# Side-chain swaps in a nanobody against a GYD domain protein

The target was a GYD domain-containing protein from Archaea.

Target sequence: MLFVSQLRVMPGQLDEATRLFKRPRLPNNVMVHEFFALFGKPDAIVIFEAPDASTAADFVTQFSHVAETITSLALPIEELKWTSPA

Starting nanobody, numbered sequentially rather than by an antibody scheme: QVQLVEYGGGSVQAGGYLRLSCVASGSNFTNYIMGWYRQAPGKERELVASINSEDFINYADSVKGRFTISRDNAKNTVYLQMNSLKPEDTAVYYCAAREKFSVKRDYWGQGTQVTVSS

Predicted structure:
Amino acid sequence: MLFVSQLRVMPGQLDEATRLFKRPRLPNNVMVHEFFALFGKPDAIVIFEAPDASTAADFVTQFSHVAETITSLALPIEELKWTSPA
Amino acid sequence: QVQLVEYGGGSVQAGGYLRLSCVASGSNFTNYIMGWYRQAPGKERELVASINSEDFINYADSVKGRFTISRDNAKNTVYLQMNSLKPEDTAVYYCAAREKFSVKRDYWGQGTQVTVSS
């Protein structure tokens, strides 16, 4: 399953957040696709795979003491199937 | 669109070491998360280690501290150094490439046998 987490660094935590973002702990079966620093908000985005929501939470919660996080399940746009209203 | 060839499998005694390598061809190597998987007889294929183009690394708990994954982007090669080998490490080891931003587009090598005798 693919996830996108938005990370907004808390006031006063920039140095610790930067160190952690550069060397996060990856739980078993988590694969990081990309990890970007942004020059706006949110302060960073990580795109990663995890086998389930519990494992995704284990990965993201390591950032909770330095950043507010919003995590979304993601699907590559070409894999999206939907029925359009007529 | 990426082809993978593994090298370095073989037989060793417990406590020994082996180094596996996997050479990729056919596509931009930095578009892939590289990994080593293994499958023992009667078991499901399991992730051993993975590494993305920025050296974000994952290890299975059973190999942490004993195995080291690395990659050389200039040589399109990923390595697995296996130290302190145990009989339970006996398996076919597969190199795999996961295309970034895909959840189902994998490319696999043919596998190399690693046998660890007591």

Every structure and binding outcome here was a computer prediction, and none was measured in the laboratory.

## Serine 102 to lysine

The first candidate changed the binder's serine 102 to lysine in CDR3, where the serine only grazed the target's His33 and Glu49. The swap was predicted to be harmless but no help, so the starting design remained the template, the best design so far. Lys102 formed a salt bridge with the target's Glu78, perhaps too exposed to water to add much.

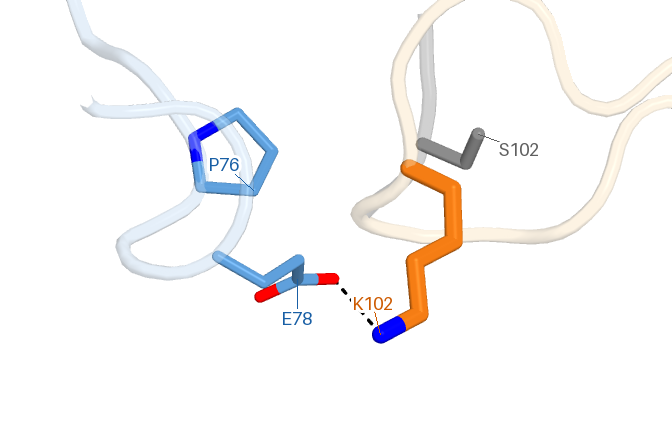
Serine 102 to lysine near the target's Pro76 and Glu78, with the old side chain gray, the new one orange and target residues blue. Here and below, any dashes link polar atoms that lie close in one sampled model; the discussion ignores those that don't recur across predictions.

## Arginine 98 to serine

Also in CDR3, arginine 98 to serine replaced a residue that formed a salt bridge with the target's Glu49. This candidate scored below the template. Ser98 found no lasting partner, suggesting that the charge pair was useful in the starting design.

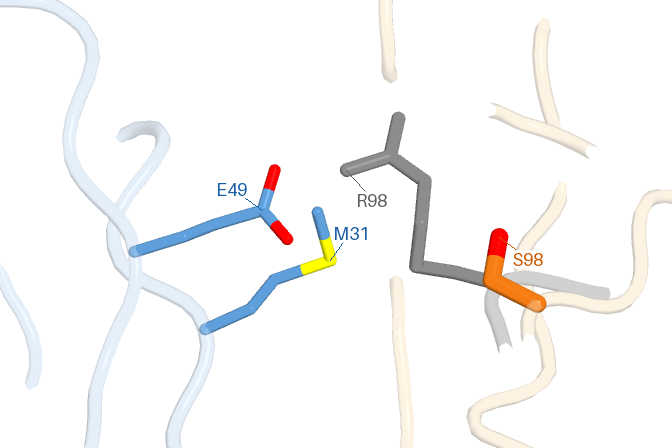
Arginine 98 to serine, beside the target's Met31 and Glu49.

## Isoleucine 33 to aspartate and tyrosine 59 to isoleucine

Two swaps came together next: isoleucine 33 to aspartate in CDR1 and tyrosine 59 to isoleucine in CDR2. Ile33 rested against the target's Met31 and His33, while Tyr59 just brushed its Asn28. The pair was predicted to be very harmful, and the nanobody could not be placed reliably on the target. Burying a charge against methionine was a plausible cause, though the two effects were not separated.

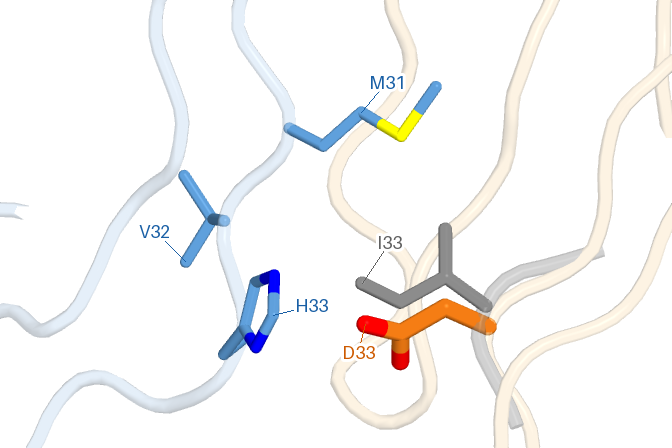
Isoleucine 33 to aspartate, laid onto the earlier pose by the target's Met31, Val32 and His33.

## Serine 50 to arginine and phenylalanine 56 to tyrosine

This candidate combined serine 50 to arginine with phenylalanine 56 to tyrosine, both in CDR2. Ser50 hardly reached the target's Val30 and Met31, whereas Phe56 lay against its Pro24, Val32 and Phe35. The result was superior by the score and became the template, carrying both swaps forward.

Arg50 stretched along the target's Met31 and formed a salt bridge with its Glu49. Tyr56 kept the ring's packing and added a hydrogen bond to the backbone of the target's Phe21. Either the longer reach or the added hydroxyl could have supplied the gain.

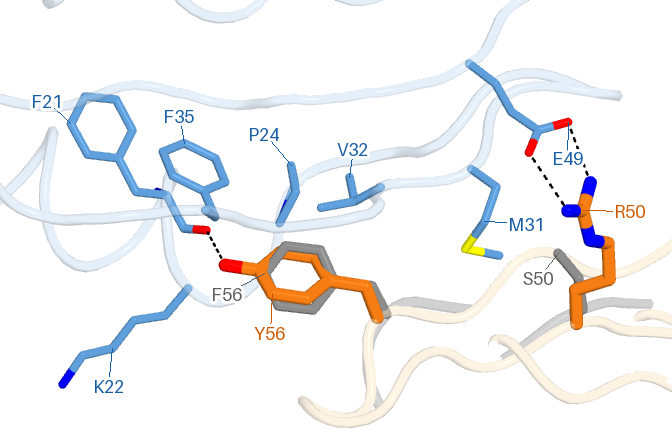
Serine 50 to arginine and phenylalanine 56 to tyrosine, among the target's Phe21, Pro24, Met31, Phe35 and Glu49.

## Isoleucine 33 to leucine

Isoleucine 33 to leucine moved a branch in the side chain that met the target's Met31 and His33. The candidate scored below the template. Leu33 touched the same two residues, but the binder's Arg50 lost its bridge to the target's Glu49. Shape probably mattered here as well as hydrophobicity.

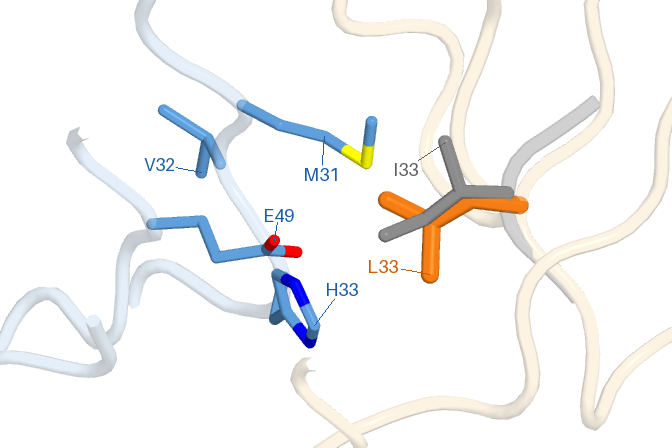
Isoleucine 33 to leucine, with the target's Met31, His33 and Glu49.

## Isoleucine 51 to proline

In CDR2, isoleucine 51 to proline altered a residue in only faint contact with the target's Met31. It proved far inferior by the score. Pro51 held no steady contact, the nanobody shifted, and its Tyr56 let go of the target's Phe21 and Val32. Proline restricts the backbone and lacks an amide hydrogen, so it may have distorted the support for CDR2.

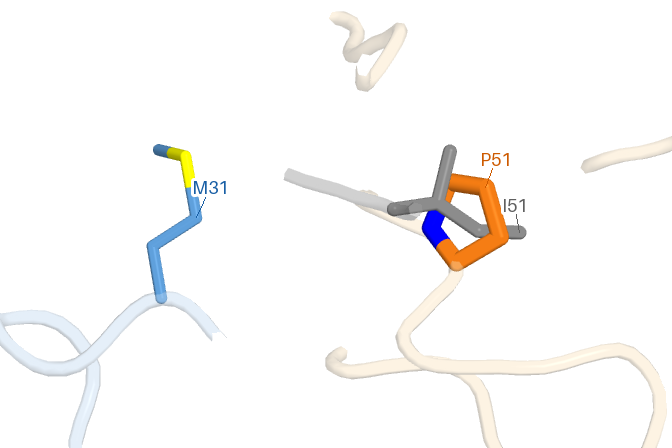
Isoleucine 51 to proline, near the target's Met31.

## Asparagine 52 to glycine and valine 103 to leucine

Asparagine 52 to glycine in CDR2 was paired with valine 103 to leucine in CDR3. Asn52 hydrogen-bonded to the backbone of the target's Val32, and Val103 leaned on its Met1. Together the swaps were predicted to be harmful. Gly52 made no stable contact, and Leu103 settled against the target's Pro76. Losing the bond to the target's strand was a likely cost, although the leucine may have contributed.

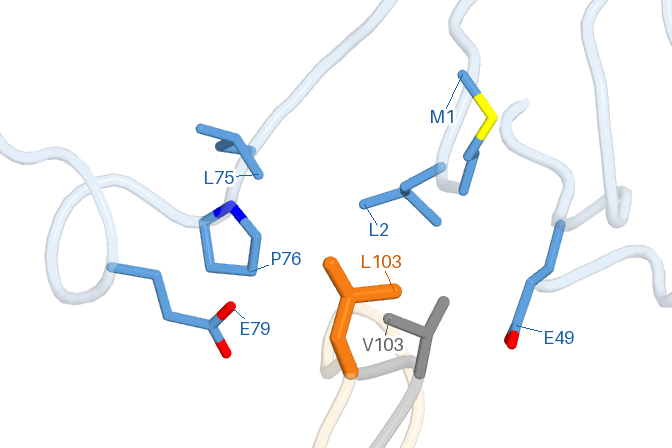
Valine 103 to leucine, with the target's Met1, Glu49 and Pro76.

## Arginine 98 to aspartate and phenylalanine 101 to valine

Within CDR3, arginine 98 to aspartate came with phenylalanine 101 to valine. Arg98 paired with the target's Glu49, while Phe101 covered its His33, Glu34 and Ile47 and made a backbone hydrogen bond to that histidine. The candidate scored level with the template, which stayed in place.

Asp98 had no steady partner, but Val101 kept the backbone bond and the packing against His33 and Ile47, so a smaller hydrophobic residue seemed sufficient. Arg98 may have mattered less than before because the binder's Arg50 now also reached Glu49, or the two swaps may have offset each other.

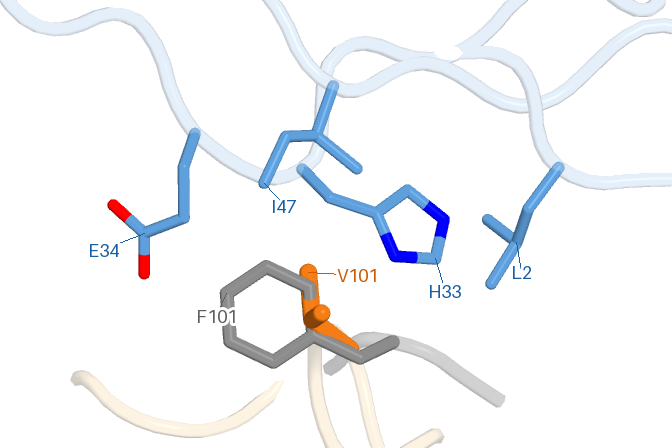
Phenylalanine 101 to valine, by the target's His33, Glu34 and Ile47.

## Asparagine 58 to histidine

Next came asparagine 58 to histidine in CDR2. The asparagine hydrogen-bonded to the backbone of a target loop at Leu26, Pro27 and Val30. By the score, this candidate was inferior. His58 kept the Leu26 bond and engaged the target's Asn28, but the other two backbone bonds vanished, as did the bond from the binder's Asp61 to Asn28. A compact amide probably fitted this loop better than a ring.

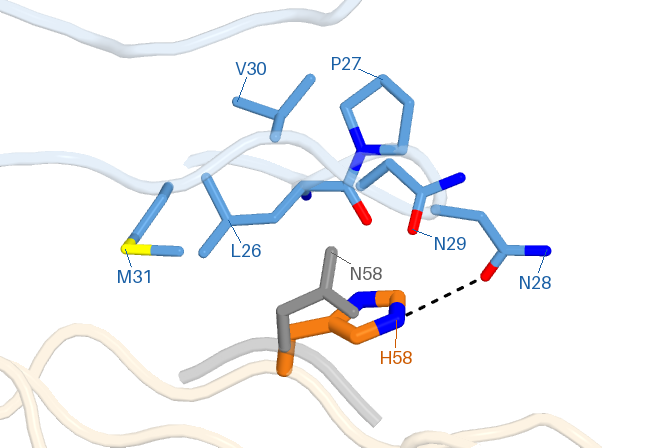
Asparagine 58 to histidine, along the target's Leu26 through Met31.

## Tyrosine 59 to histidine

One position along, tyrosine 59 to histidine changed a residue that merely skimmed the target's Asn28. The swap was predicted to be neutral and was not kept. His59 skimmed the same residue, consistent with a position at the margin of the interface.

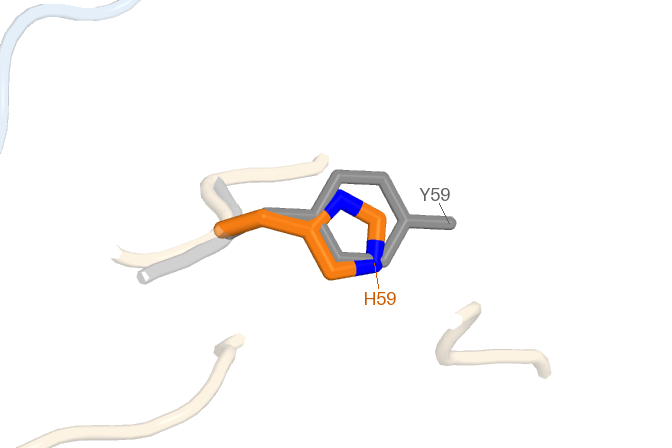
Tyrosine 59 to histidine, with no target residue near enough to draw.

## Asparagine 52 to aspartate and arginine 98 to glutamine

Asparagine 52 to aspartate and arginine 98 to glutamine changed the residues that held the target's Val32 backbone and Glu49, respectively. This candidate scored far below the template and gave no trustworthy binding pose. Aspartate cannot donate a hydrogen bond as asparagine does, and both swaps made the binder more negative near the target's Glu34 and Glu49. Either effect could have been responsible.

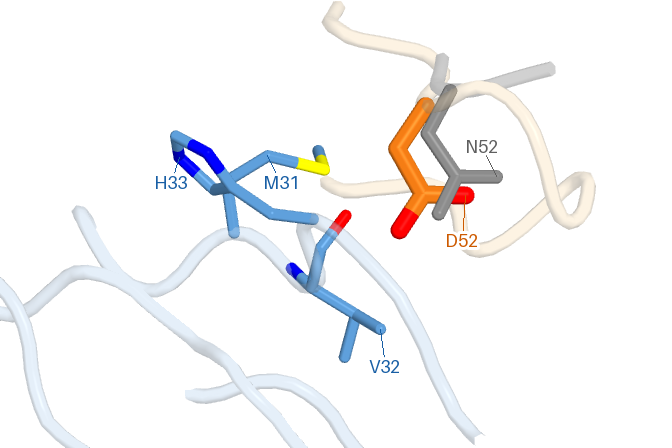
Asparagine 52 to aspartate, overlaid on the earlier pose with the target's Met31, Val32 and His33.

## Arginine 50 to glycine

Arginine 50 to glycine removed the side chain that lay on the target's Met31 and paired with its Glu49. The swap was predicted to be harmful. Gly50 scarcely reached Met31 and could form no salt bridge. That suggested a contribution from the arginine itself, although glycine may also have loosened the backbone.

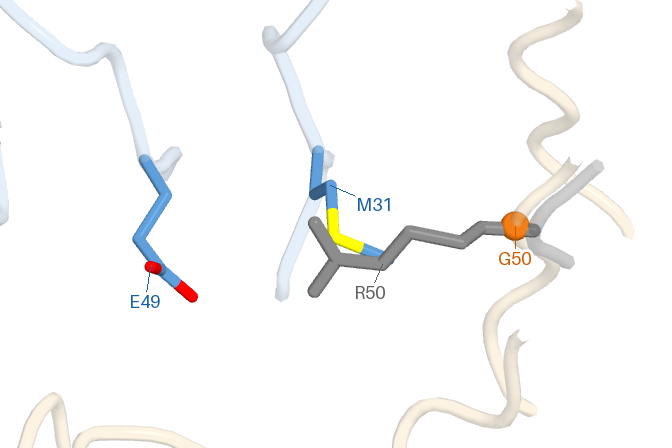
Arginine 50 to glycine, opposite the target's Met31 and Glu49.

## Isoleucine 33 to proline and tyrosine 56 to tryptophan

Another candidate joined isoleucine 33 to proline with tyrosine 56 to tryptophan. Ile33 sat on the target's Met31 and His33, while Tyr56 bonded to its Phe21 backbone and covered Pro24, Val32 and Phe35. The pair was greatly inferior by the score, and no dependable complex emerged. Proline may have strained CDR1, or tryptophan may have suited its patch poorly.

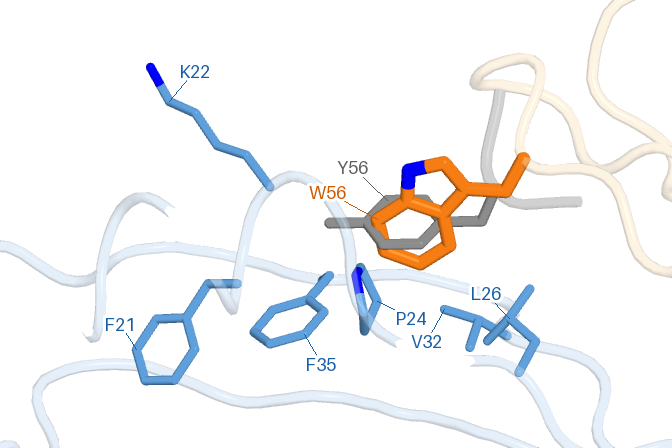
Tyrosine 56 to tryptophan, among the target's Phe21, Pro24, Val32 and Phe35.

## Isoleucine 57 to alanine

Isoleucine 57 to alanine shortened a CDR2 residue in glancing contact with the target's Leu26 and Met31. It scored below the template. Ala57 still grazed Leu26, while the binder's Asn58 traded a backbone bond at the target's Leu26 for one at Asn28. These small changes did not clearly explain the loss.

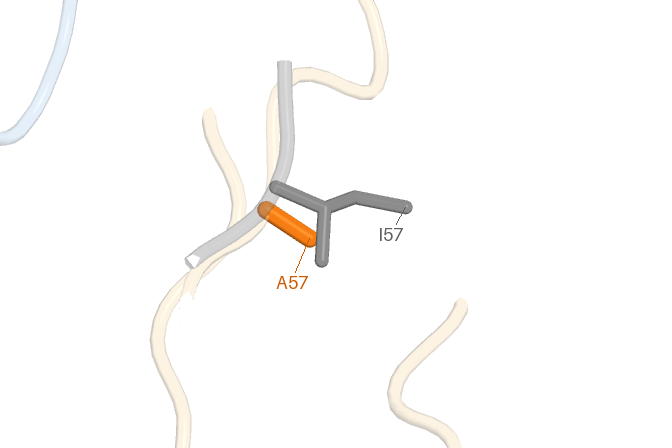
Isoleucine 57 to alanine, with no target residue within drawing range.

## Glutamate 54 to glutamine

Glutamate 54 to glutamine changed a CDR2 residue that sat close to the target's Glu34, another negative charge. The swap was predicted to be helpful, and this candidate became the template.

Gln54 nestled against the target's Glu34 and Phe35 and hydrogen-bonded to the Phe35 backbone. The amide probably relieved repulsion while supplying a donor on a side chain of the same length. The gain came even though the binder's Arg50 lost its bridge to the target's Glu49.

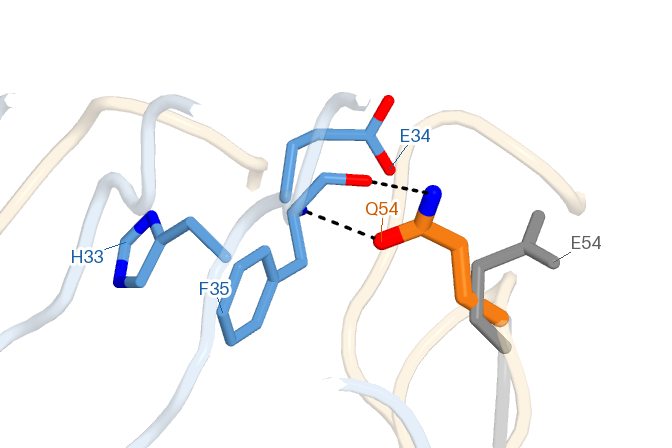
Glutamate 54 to glutamine, beside the target's His33, Glu34 and Phe35.

## Glutamine 54 to histidine

Glutamine 54 to histidine then replaced that amide on the target's Glu34 and Phe35. The candidate scored far below the new template. His54 hydrogen-bonded to Glu34 but gave up the packing and the backbone bond. Removing the negative charge was apparently not enough, and glutamine's reach and flexibility seemed to count too.

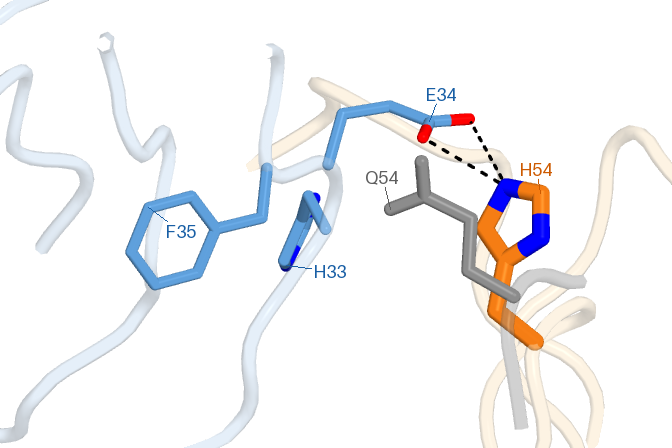
Glutamine 54 to histidine, with the target's His33, Glu34 and Phe35.

## Tyrosine 56 to tryptophan and asparagine 58 to serine

Here tyrosine 56 to tryptophan accompanied asparagine 58 to serine. Tyr56 bonded to the target's Phe21 backbone and lay over its Pro24, Leu26, Val32 and Phe35, while Asn58 held its backbone at Pro27 and Val30. The combination was predicted to be strongly harmful.

Trp56 kept most of the packing but lost Phe21 and Leu26, and Ser58 only brushed the loop. The binder's Gln54 also lost its bond to Phe35. Shedding these backbone bonds probably explained the drop, but neither swap could be blamed alone.

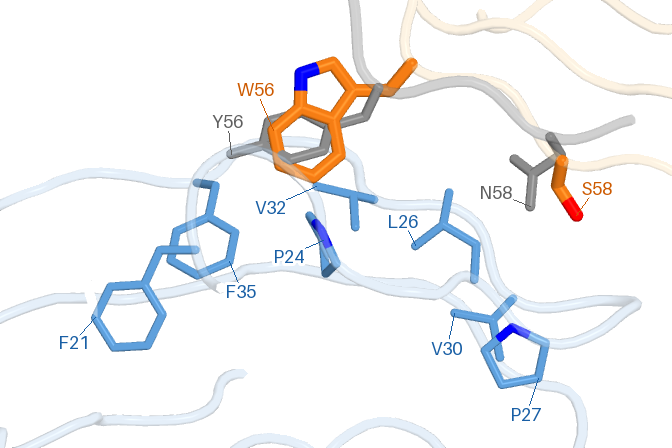
Tyrosine 56 to tryptophan and asparagine 58 to serine, near the target's Phe21, Leu26, Pro27, Val30 and Phe35.

## The final design and what the predictions favored

The best design carried serine 50 to arginine, glutamate 54 to glutamine and phenylalanine 56 to tyrosine. It scored far above the start, and its interface was predicted with moderate confidence.

Final sequence: QVQLVEYGGGSVQAGGYLRLSCVASGSNFTNYIMGWYRQAPGKERELVARINSQDYINYADSVKGRFTISRDNAKNTVYLQMNSLKPEDTAVYYCAAREKFSVKRDYWGQGTQVTVSS

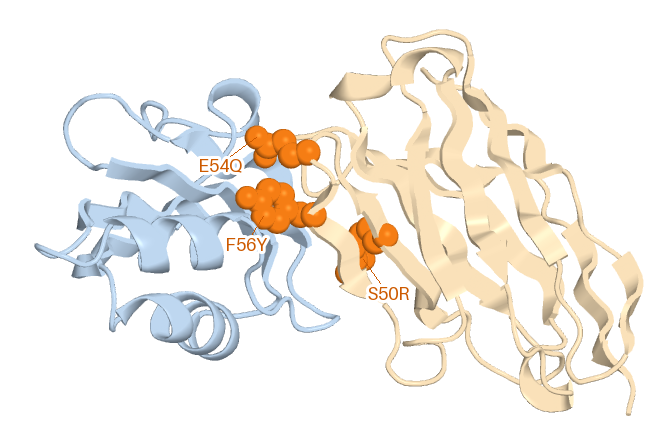
The whole final complex, with the target pale blue, the binder pale orange and the side chains changed from the start as orange spheres.

The predictions favored a binder whose CDR2 hydrogen-bonded to the target's backbone. Amides suited this role, with the binder's Asn52 reaching the target's Val32 and His33, Gln54 reaching Phe35, and Asn58 reaching Pro27 and Val30. The binder's Tyr56 combined a bond to Phe21 with aromatic packing on the nearby hydrophobic patch.

Around the target's Met31 and His33, they favored the branched shape of the binder's Ile33 and the long side chain of Arg50, while position 101 packed there as either phenylalanine or valine. The binder's positive Arg98 and Lys100 met the target's Glu49 and Glu34, although an extra salt bridge did not guarantee a gain.

The predictions argued against an acid facing the target's Glu34, histidine in place of the amides at binder positions 54 and 58, and proline at 51 or a trimmed side chain at 57, even though those last two positions hardly met the target. Aspartate at 33 or 52, proline at 33 and tryptophan at 56 also looked risky, but were seen only in paired swaps.